A lone arginine stood out among the acidic and nonpolar residues of the binding site on this target, a type II toxin-antitoxin system PemK/MazF family toxin from Kribbella.

Target sequence: MSGPTEEVPAMSLLGVPVRRPAIQTAYWMPHELYDETDDRDHPVLVVSVDEVTRMAQVVTRTSNVGAGGPRAVSHPPEPQLQLDKPGWWRVFKRHHVPWVHFADEDVDVLGKIDAKTWERVLQALTGTEGPL

Starting minibinder, 76 residues with two helices: MRRLSRRARRREERKKFRKKMRRRLKKHLKRHKALRKALRRNGGSEEAERELRRQMREFFEEYEREWLRFRRRNRA

In silico complex, binder last:
């Protein structure tokens, strides 16, 4: 079965490649690209992508016990994703990140998280701020 | 650190860009949220939805242009 018809990449708007954020995927991102008030970099998980605004919503991962906040979703170490410590996804606080920030040279793709953890994240997000 | 690493310099420059663009991005996101909420509440037409999408895309294209200009300037 042939794949879907050819789709114009989102990056074609300006004729410059833009790193496209992928849902369910973790990235390493300098903190000023997602939260100018934070003073530490964290892995971030893309929980939604908006094609109209070219923004993504992300949540951060903390390895600091007790720092996950309300409804934190535990995620054991996953070395294949370079997540070598136990962590918690801070689903209570979402950050809005322009797509072009994912094209920064200091942003690394860590990989797609497992489906079980992803389902727990989606469930936890249902009771937080507005729609994804 | 005896000298700024390339990574540390890039961090400083990203902070300057964010400071420059902070108000514009905040205003844009707030307007987008308010307009989308108003459309949901009033059952907006398909034409109104398309116009909202066009306006948002225009702003985001300008944001992307500013980001690319900033990156080009700071790589040279």

All structures and binding calls here were predicted rather than measured. Residues are the binder's unless marked as the target's.

Binding was assessed for leucine 25 to proline with histidine 32 to glutamate; the variant was predicted to bind about as strongly as the start, which remained the current lead. These helix 1 positions lost their packing on target Met55 and Thr53, respectively, suggesting that neither contact was essential.

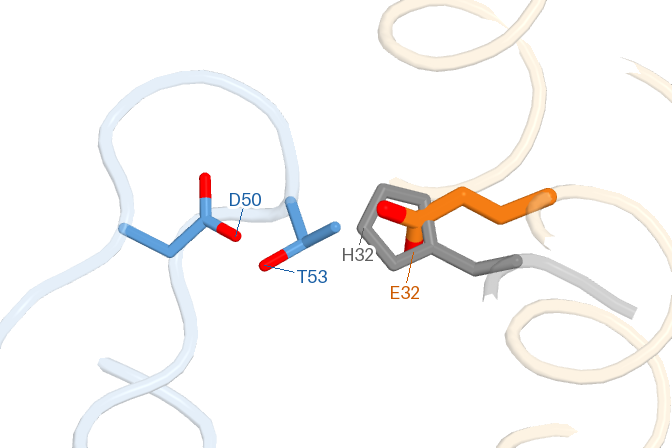
Histidine 32 to glutamate, with the old side chain gray, the new one orange and target Asp50 and Thr53 blue. These views use one predicted model apiece and draw its polar contacts as dashes; a bond that most other predictions lack is treated as absent in the text.

Looked at arginine 11 to methionine, leucine 25 to phenylalanine, leucine 29 to histidine and tyrosine 63 to phenylalanine. Predicted call: reduced binding. Arg11 had formed salt bridges with target Glu32 and Asp41, both leucines had covered target Met55, and Tyr63 had hydrogen-bonded to target His101. Removing a charge and a hydroxyl may have hurt, but the variant could not be placed reliably.

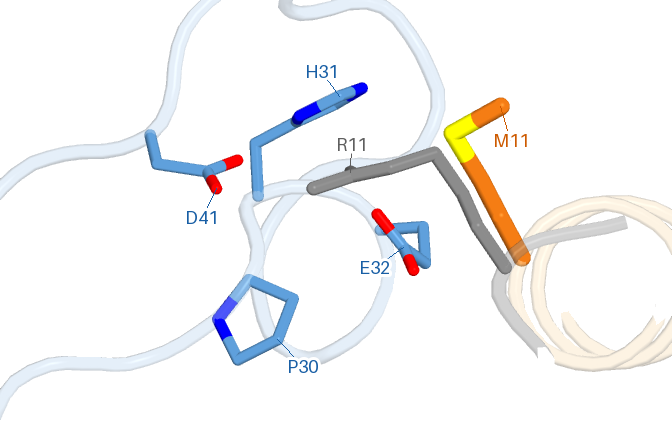
Arginine 11 to methionine, with target His31, Glu32 and Asp41.

Versus the current lead, arginine 10 to tyrosine, lysine 15 to glutamine, glutamate 64 to lysine and arginine 75 to histidine together were predicted to bind far worse. No dependable arrangement emerged. The edits stripped positive charges from beside target Glu32, Glu105 and Asp106 and reversed the charge paired with target Arg54, probably spoiling the electrostatic match.

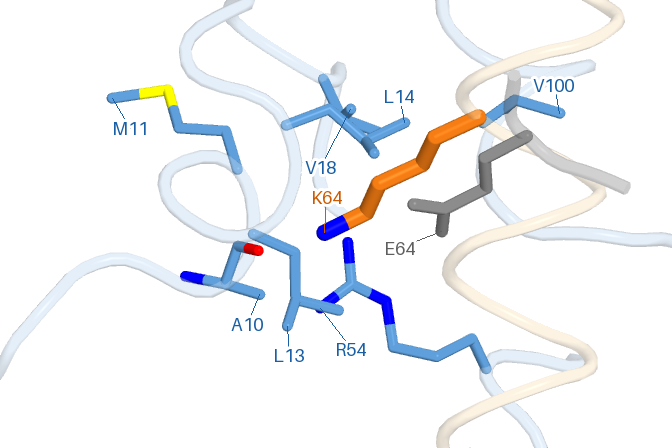
Glutamate 64 to lysine, overlaid on the earlier pose, with target Arg54 and Val100.

Note: arginine 71 to histidine was expected to strengthen the complex greatly, and it became the current lead. Late in helix 2, salt bridges to target Asp104 and Glu105 gave way to a hydrogen bond with that aspartate. The binder shifted, pairing Arg14 with target Glu105 and Arg18 with target Glu32, while Arg7 and Arg10 lost bridges. The shorter side chain may have let helix 1 settle better against the acidic surface.

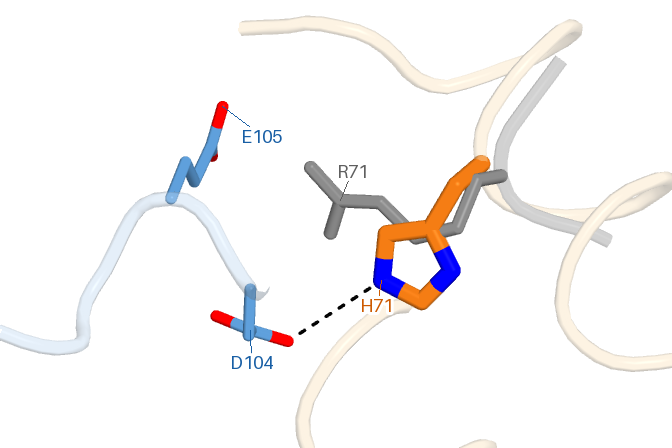
Arginine 71 to histidine, with target Asp104 and Glu105.

Binding was assessed for glutamate 61 to aspartate with leucine 68 to methionine; it was predicted to be weaker than the current lead's. On helix 2, position 61 traded packing on target Leu13 and Leu14 for a bridge to target Arg54, and Met68 reached target Leu14 as well as Val16. However, the binder moved and the new Arg14 and Arg18 bridges broke, perhaps outweighing those gains.

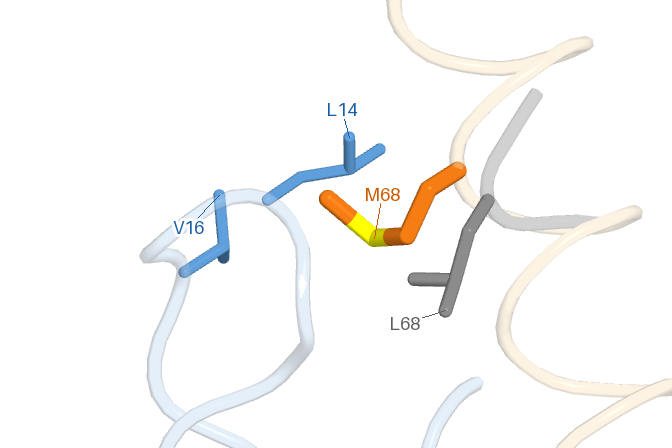
Leucine 68 to methionine, with target Leu14 and Val16.

Looked at arginine 23 to tyrosine, glutamate 61 to aspartate, leucine 68 to methionine and alanine 76 to aspartate. Predicted call: reduced binding. Asp61 again paired with target Arg54, but position 23 left target Glu36, and the terminal residue no longer grazed target Glu105. No single edit could be blamed.

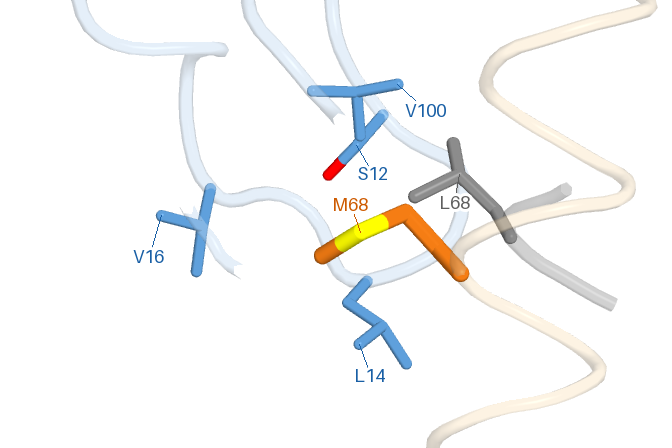
Leucine 68 to methionine, with target Leu14, Val16 and Val100.

Versus the current lead, lysine 19 to arginine was predicted to bind worse. Lys19, on helix 1, had rested against target Glu32 and Glu36; arginine held neither, and the binder shifted. Since charge was conserved, the broader guanidinium group may have fitted this arrangement poorly.

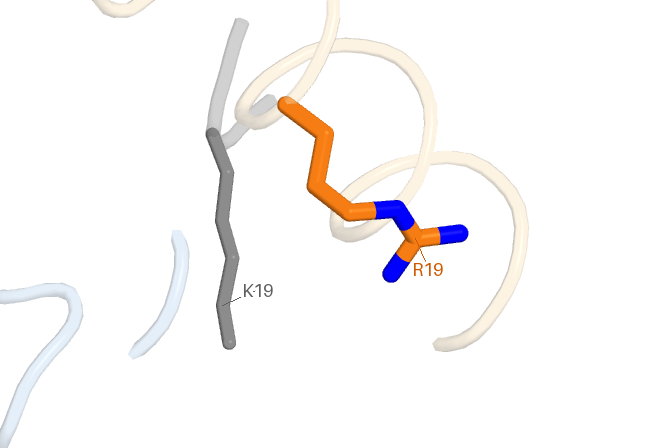
Lysine 19 to arginine, with the old binder overlaid on the new pose.

Note: arginine 23 to tyrosine with lysine 26 to arginine was expected to weaken the complex. Both original residues had touched target Glu36, Lys26 through a salt bridge. Neither replacement kept a lasting contact, suggesting a looser hold on that acidic loop.

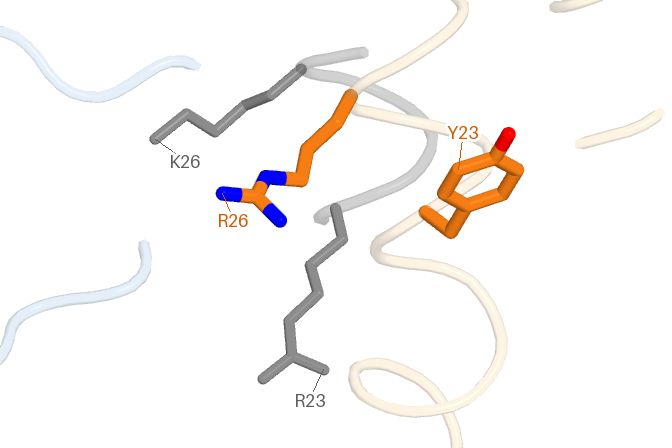
Lysine 26 to arginine and arginine 23 to tyrosine, with the old binder overlaid on the new pose.

Binding was assessed for arginine 36 to tyrosine with glutamate 61 to asparagine; it was computed to be far weaker than the current lead's. Position 36 lost a glancing touch on target Leu132, and position 61 left target Leu13 and Leu14. These local losses hardly explained so large a drop, though the accompanying shift also broke Arg14 and Arg18 bridges.

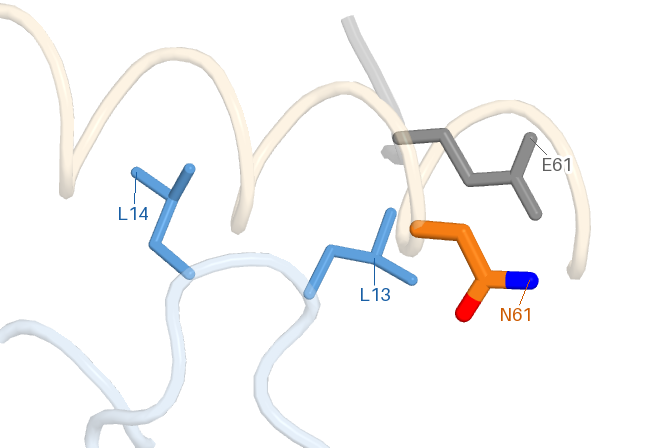
Glutamate 61 to asparagine, with target Leu13 and Leu14.

Looked at arginine 22 to glutamine with leucine 68 to asparagine. Predicted call: reduced binding. Arg22, midway along helix 1, had bridged to target Glu36 and hydrogen-bonded to the backbone of target Tyr34 and His96. The shorter, neutral glutamine only brushed that glutamate, while polar Asn68 gave up target Val16. Either loss could have mattered.

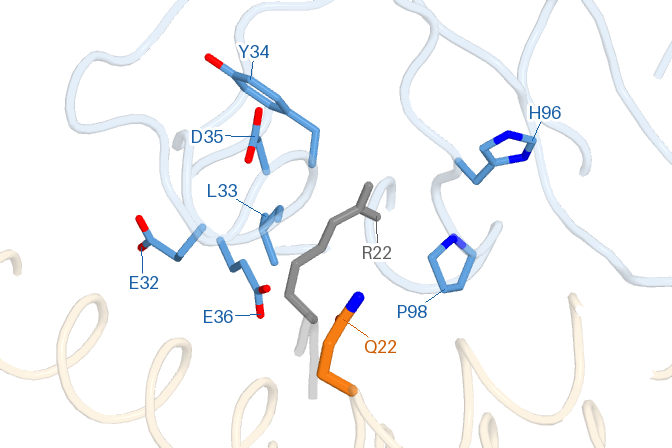
Arginine 22 to glutamine, with target Tyr34, Glu36 and His96.

Versus the current lead, phenylalanine 60 to methionine with arginine 69 to glutamate was predicted to bind better, and both edits were carried forward. Phe60 had lain against target Leu13, Thr53 and Met55, whereas Met60 settled on target Met55 and Pro98, and Leu29 also gained target Met55. A flexible nonpolar chain plausibly suited this patch. Position 69 had no lasting contact either way, but its charge reversal could have contributed.

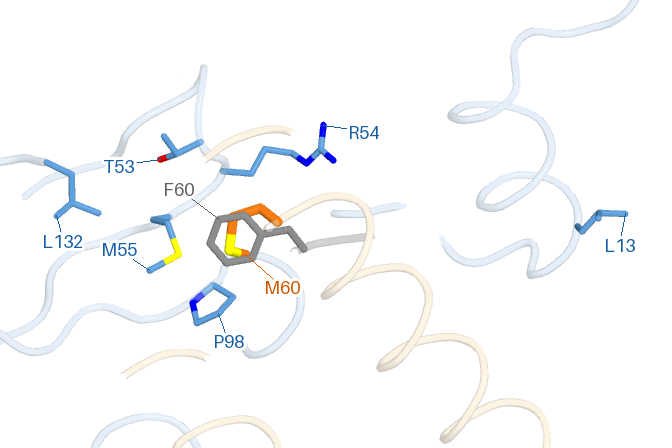
Phenylalanine 60 to methionine, with target Thr53, Met55 and Pro98.

Note: lysine 19 to arginine with tryptophan 67 to phenylalanine was expected to leave the complex about as stable, and was not kept. Arg19 bridged to target Glu32 but left target Glu36. The smaller ring at 67 retained target Val100 and His101 and swapped target Asp104 for Leu33, so tryptophan seemed dispensable.

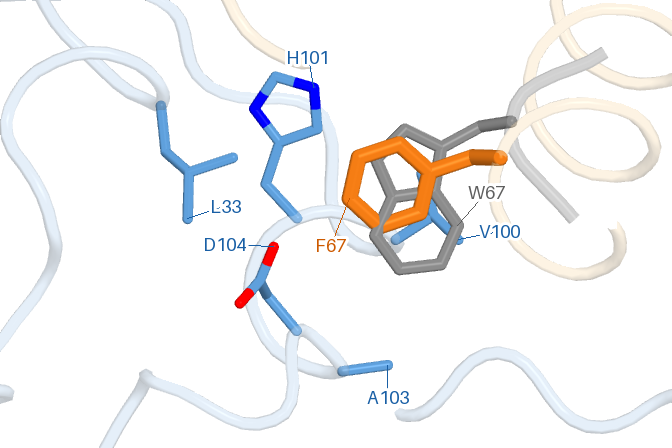
Tryptophan 67 to phenylalanine, with target Leu33, Val100 and His101.

Binding was assessed for arginine 14 to histidine, arginine 18 to tryptophan, methionine 60 to alanine and leucine 68 to phenylalanine; it was predicted to fall far below the current lead's. The arginines' bridges to target Glu32, Asp104, Glu105 and Asp106 vanished, and Ala60 no longer reached target Met55 or Pro98. New aromatic packing, including Trp18 on target His101 and Phe68 on target Val16 and Val18, apparently could not compensate.

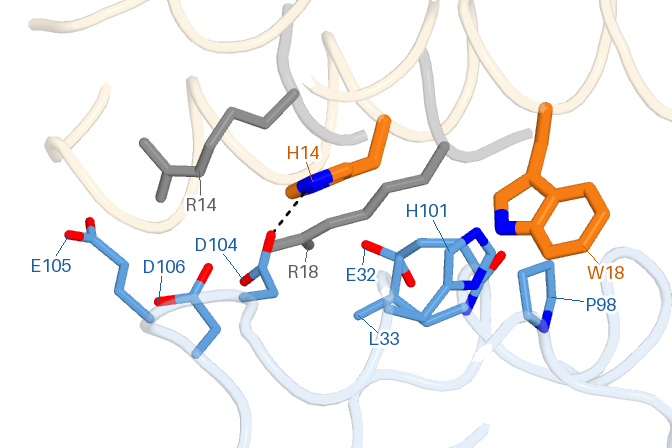
Arginine 18 to tryptophan and arginine 14 to histidine, with target Glu32, Asp104, Glu105 and Asp106.

Looked at lysine 19 to arginine alone, now on the Met60 background. Predicted call: essentially unchanged binding, so lysine stayed. Arginine kept contact with target Glu32 this time, suggesting that its earlier cost depended on how the binder sat.

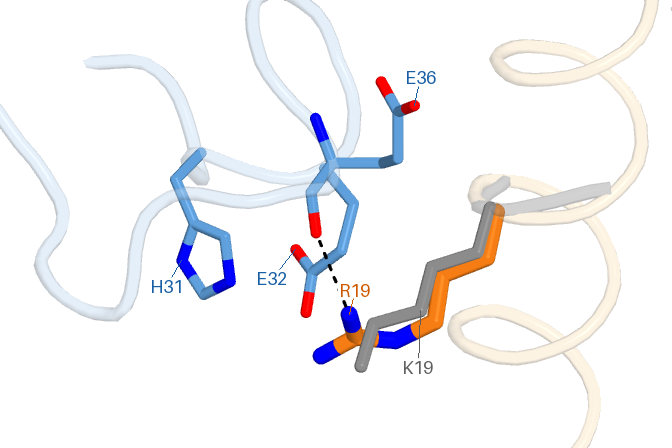
Lysine 19 to arginine, with target His31, Glu32 and Glu36.

Versus the current lead, leucine 25 to aspartate was predicted to bind worse. Its packing on target Met55 and Pro98 disappeared and the binder moved. A carboxylate is costly to shield from water, which probably made it a poor neighbour for this nonpolar patch.

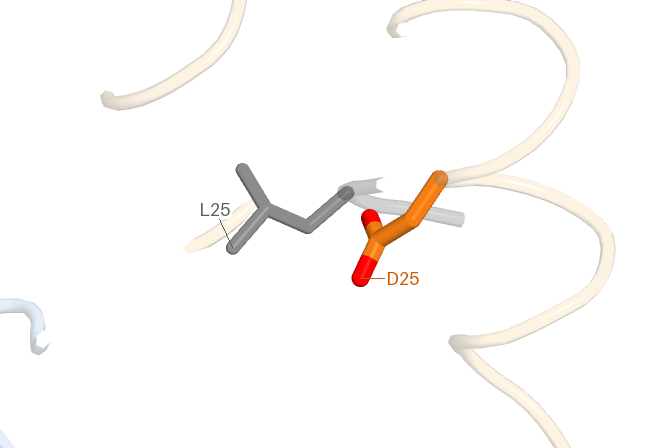
Leucine 25 to aspartate, with the old binder overlaid on the new pose.

Note: arginine 23 to tyrosine, arginine 36 to tyrosine, glutamate 64 to tyrosine and glutamate 69 to arginine together were expected to weaken the complex greatly. Position 23 left target Glu36, and position 36 lost hydrogen bonds to the backbone of target Pro131 and Leu132. Tyr64 still lay against target Arg54 and bonded to its backbone, but could form no salt bridge. The polar losses may have added up.

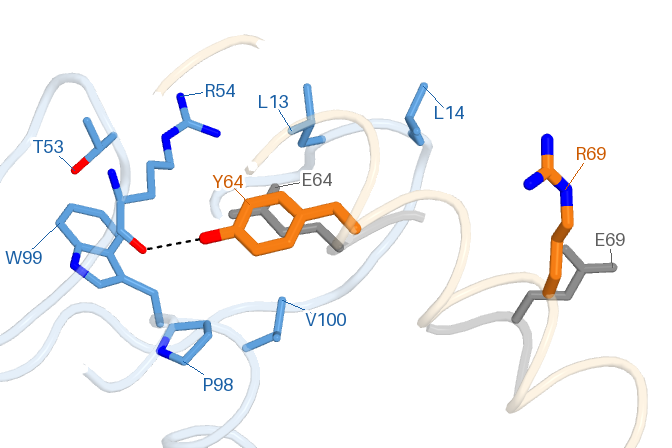
Glutamate 64 to tyrosine and glutamate 69 to arginine, with target Arg54 and Val100.

Binding was assessed for leucine 25 to alanine, glutamine 55 to aspartate, glutamate 61 to asparagine and tryptophan 67 to valine; the variant was predicted to bind more strongly and became the current lead. Ala25 kept target Pro98 and Val67 kept target Val100 and His101, so small nonpolar groups seemed sufficient. Position 55 stayed off the interface. Asn61, earlier part of a far poorer variant, now hydrogen-bonded to target Arg54 where Glu61 had lacked a steady partner. The credit could not be divided among the edits.

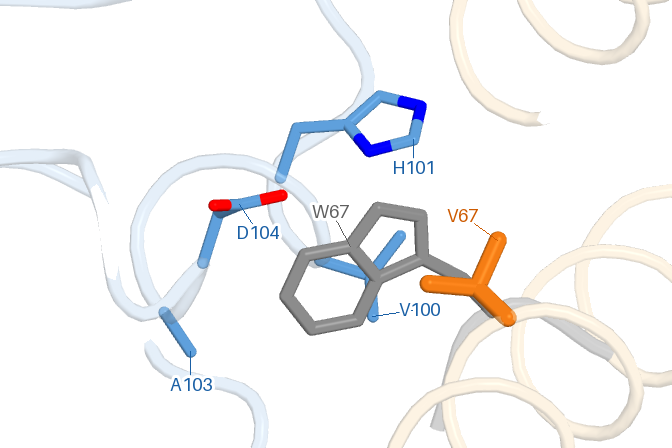
Tryptophan 67 to valine, with target Val100, His101 and Asp104.

Looked at arginine 22 to glutamate, lysine 33 to leucine, tyrosine 63 to tryptophan and valine 67 to phenylalanine. Predicted call: sharply reduced binding, with no trustworthy placement. Glu22 would likely repel target Glu36, Leu33 could not reproduce lysine's hydrogen bond to target His96, and bulkier groups at 63 and 67 may have crowded target Val100 and His101.

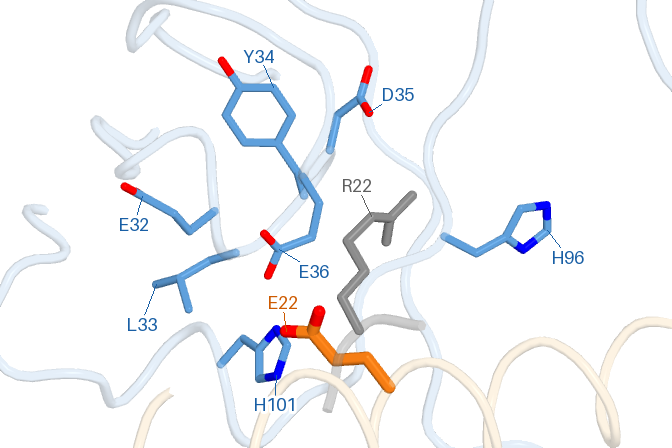
Arginine 22 to glutamate, with target Tyr34, Glu36 and His96.

Versus the current lead, arginine 18 to glutamate with arginine 22 to glutamine was predicted to bind worse. Position 18 lost its bridges to target Asp104 and Asp106 and set a negative charge beside the former. Gln22 preserved the backbone hydrogen bonds but not the bridge to target Glu36. Much of the packing survived, pointing to charge as the likely cause.

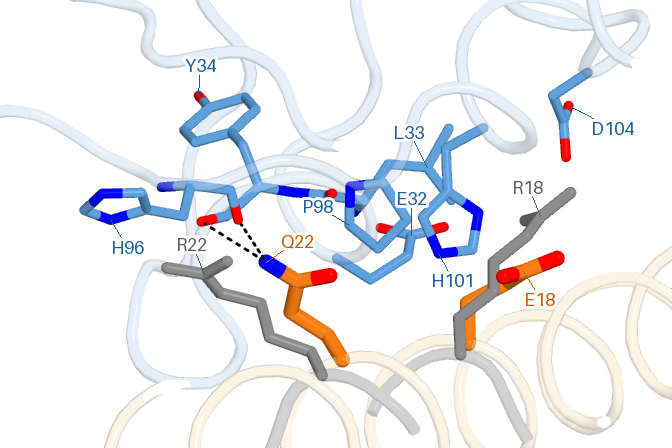
Arginine 22 to glutamine and arginine 18 to glutamate, with target Tyr34, His96 and Asp104.

The best design overall, predicted to bind far better than the start, was: MRRLSRRARRREERKKFRKKMRRRAKKHLKRHKALRKALRRNGGSEEAERELRRDMREFMNEYEREVLEFHRRNRA

It carried Ala25, Asp55, Met60, Asn61, Val67, Glu69 and His71; of these, only His71 had been tested alone.

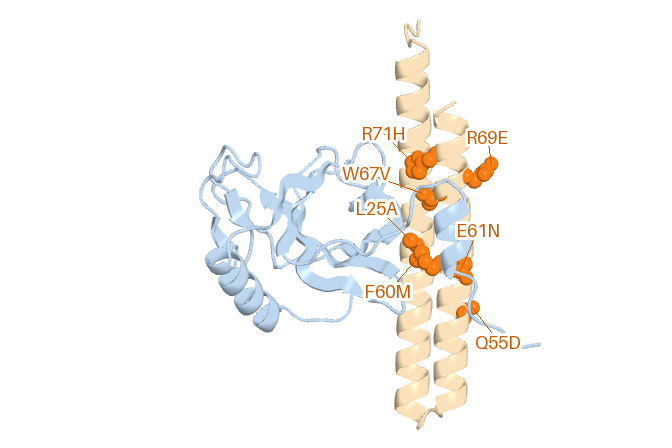
The final complex, with the target pale blue, the binder pale orange and side chains that differ from the start as orange spheres.

The predictions favored a positive face on helix 1: arginines at 14 and 18 for target Asp104, Glu105 and Asp106, and Arg22 and Lys26 for target Glu36, with Arg22 also bonding to the target backbone. They favored modestly sized nonpolar side chains at 25, 29 and 60 over target Met55 and Pro98, and at 67 and 68 around target Val100. On helix 2, the favored polar partners were Asn61 and Glu64 for target Arg54 and Tyr63 for target His101, with histidine preferred to arginine at 71. They disfavored aspartate at 25 and, in combined edits, losing the positive charges at 14, 18 and 22 or the negative charge at 64, even when aromatic packing took their place.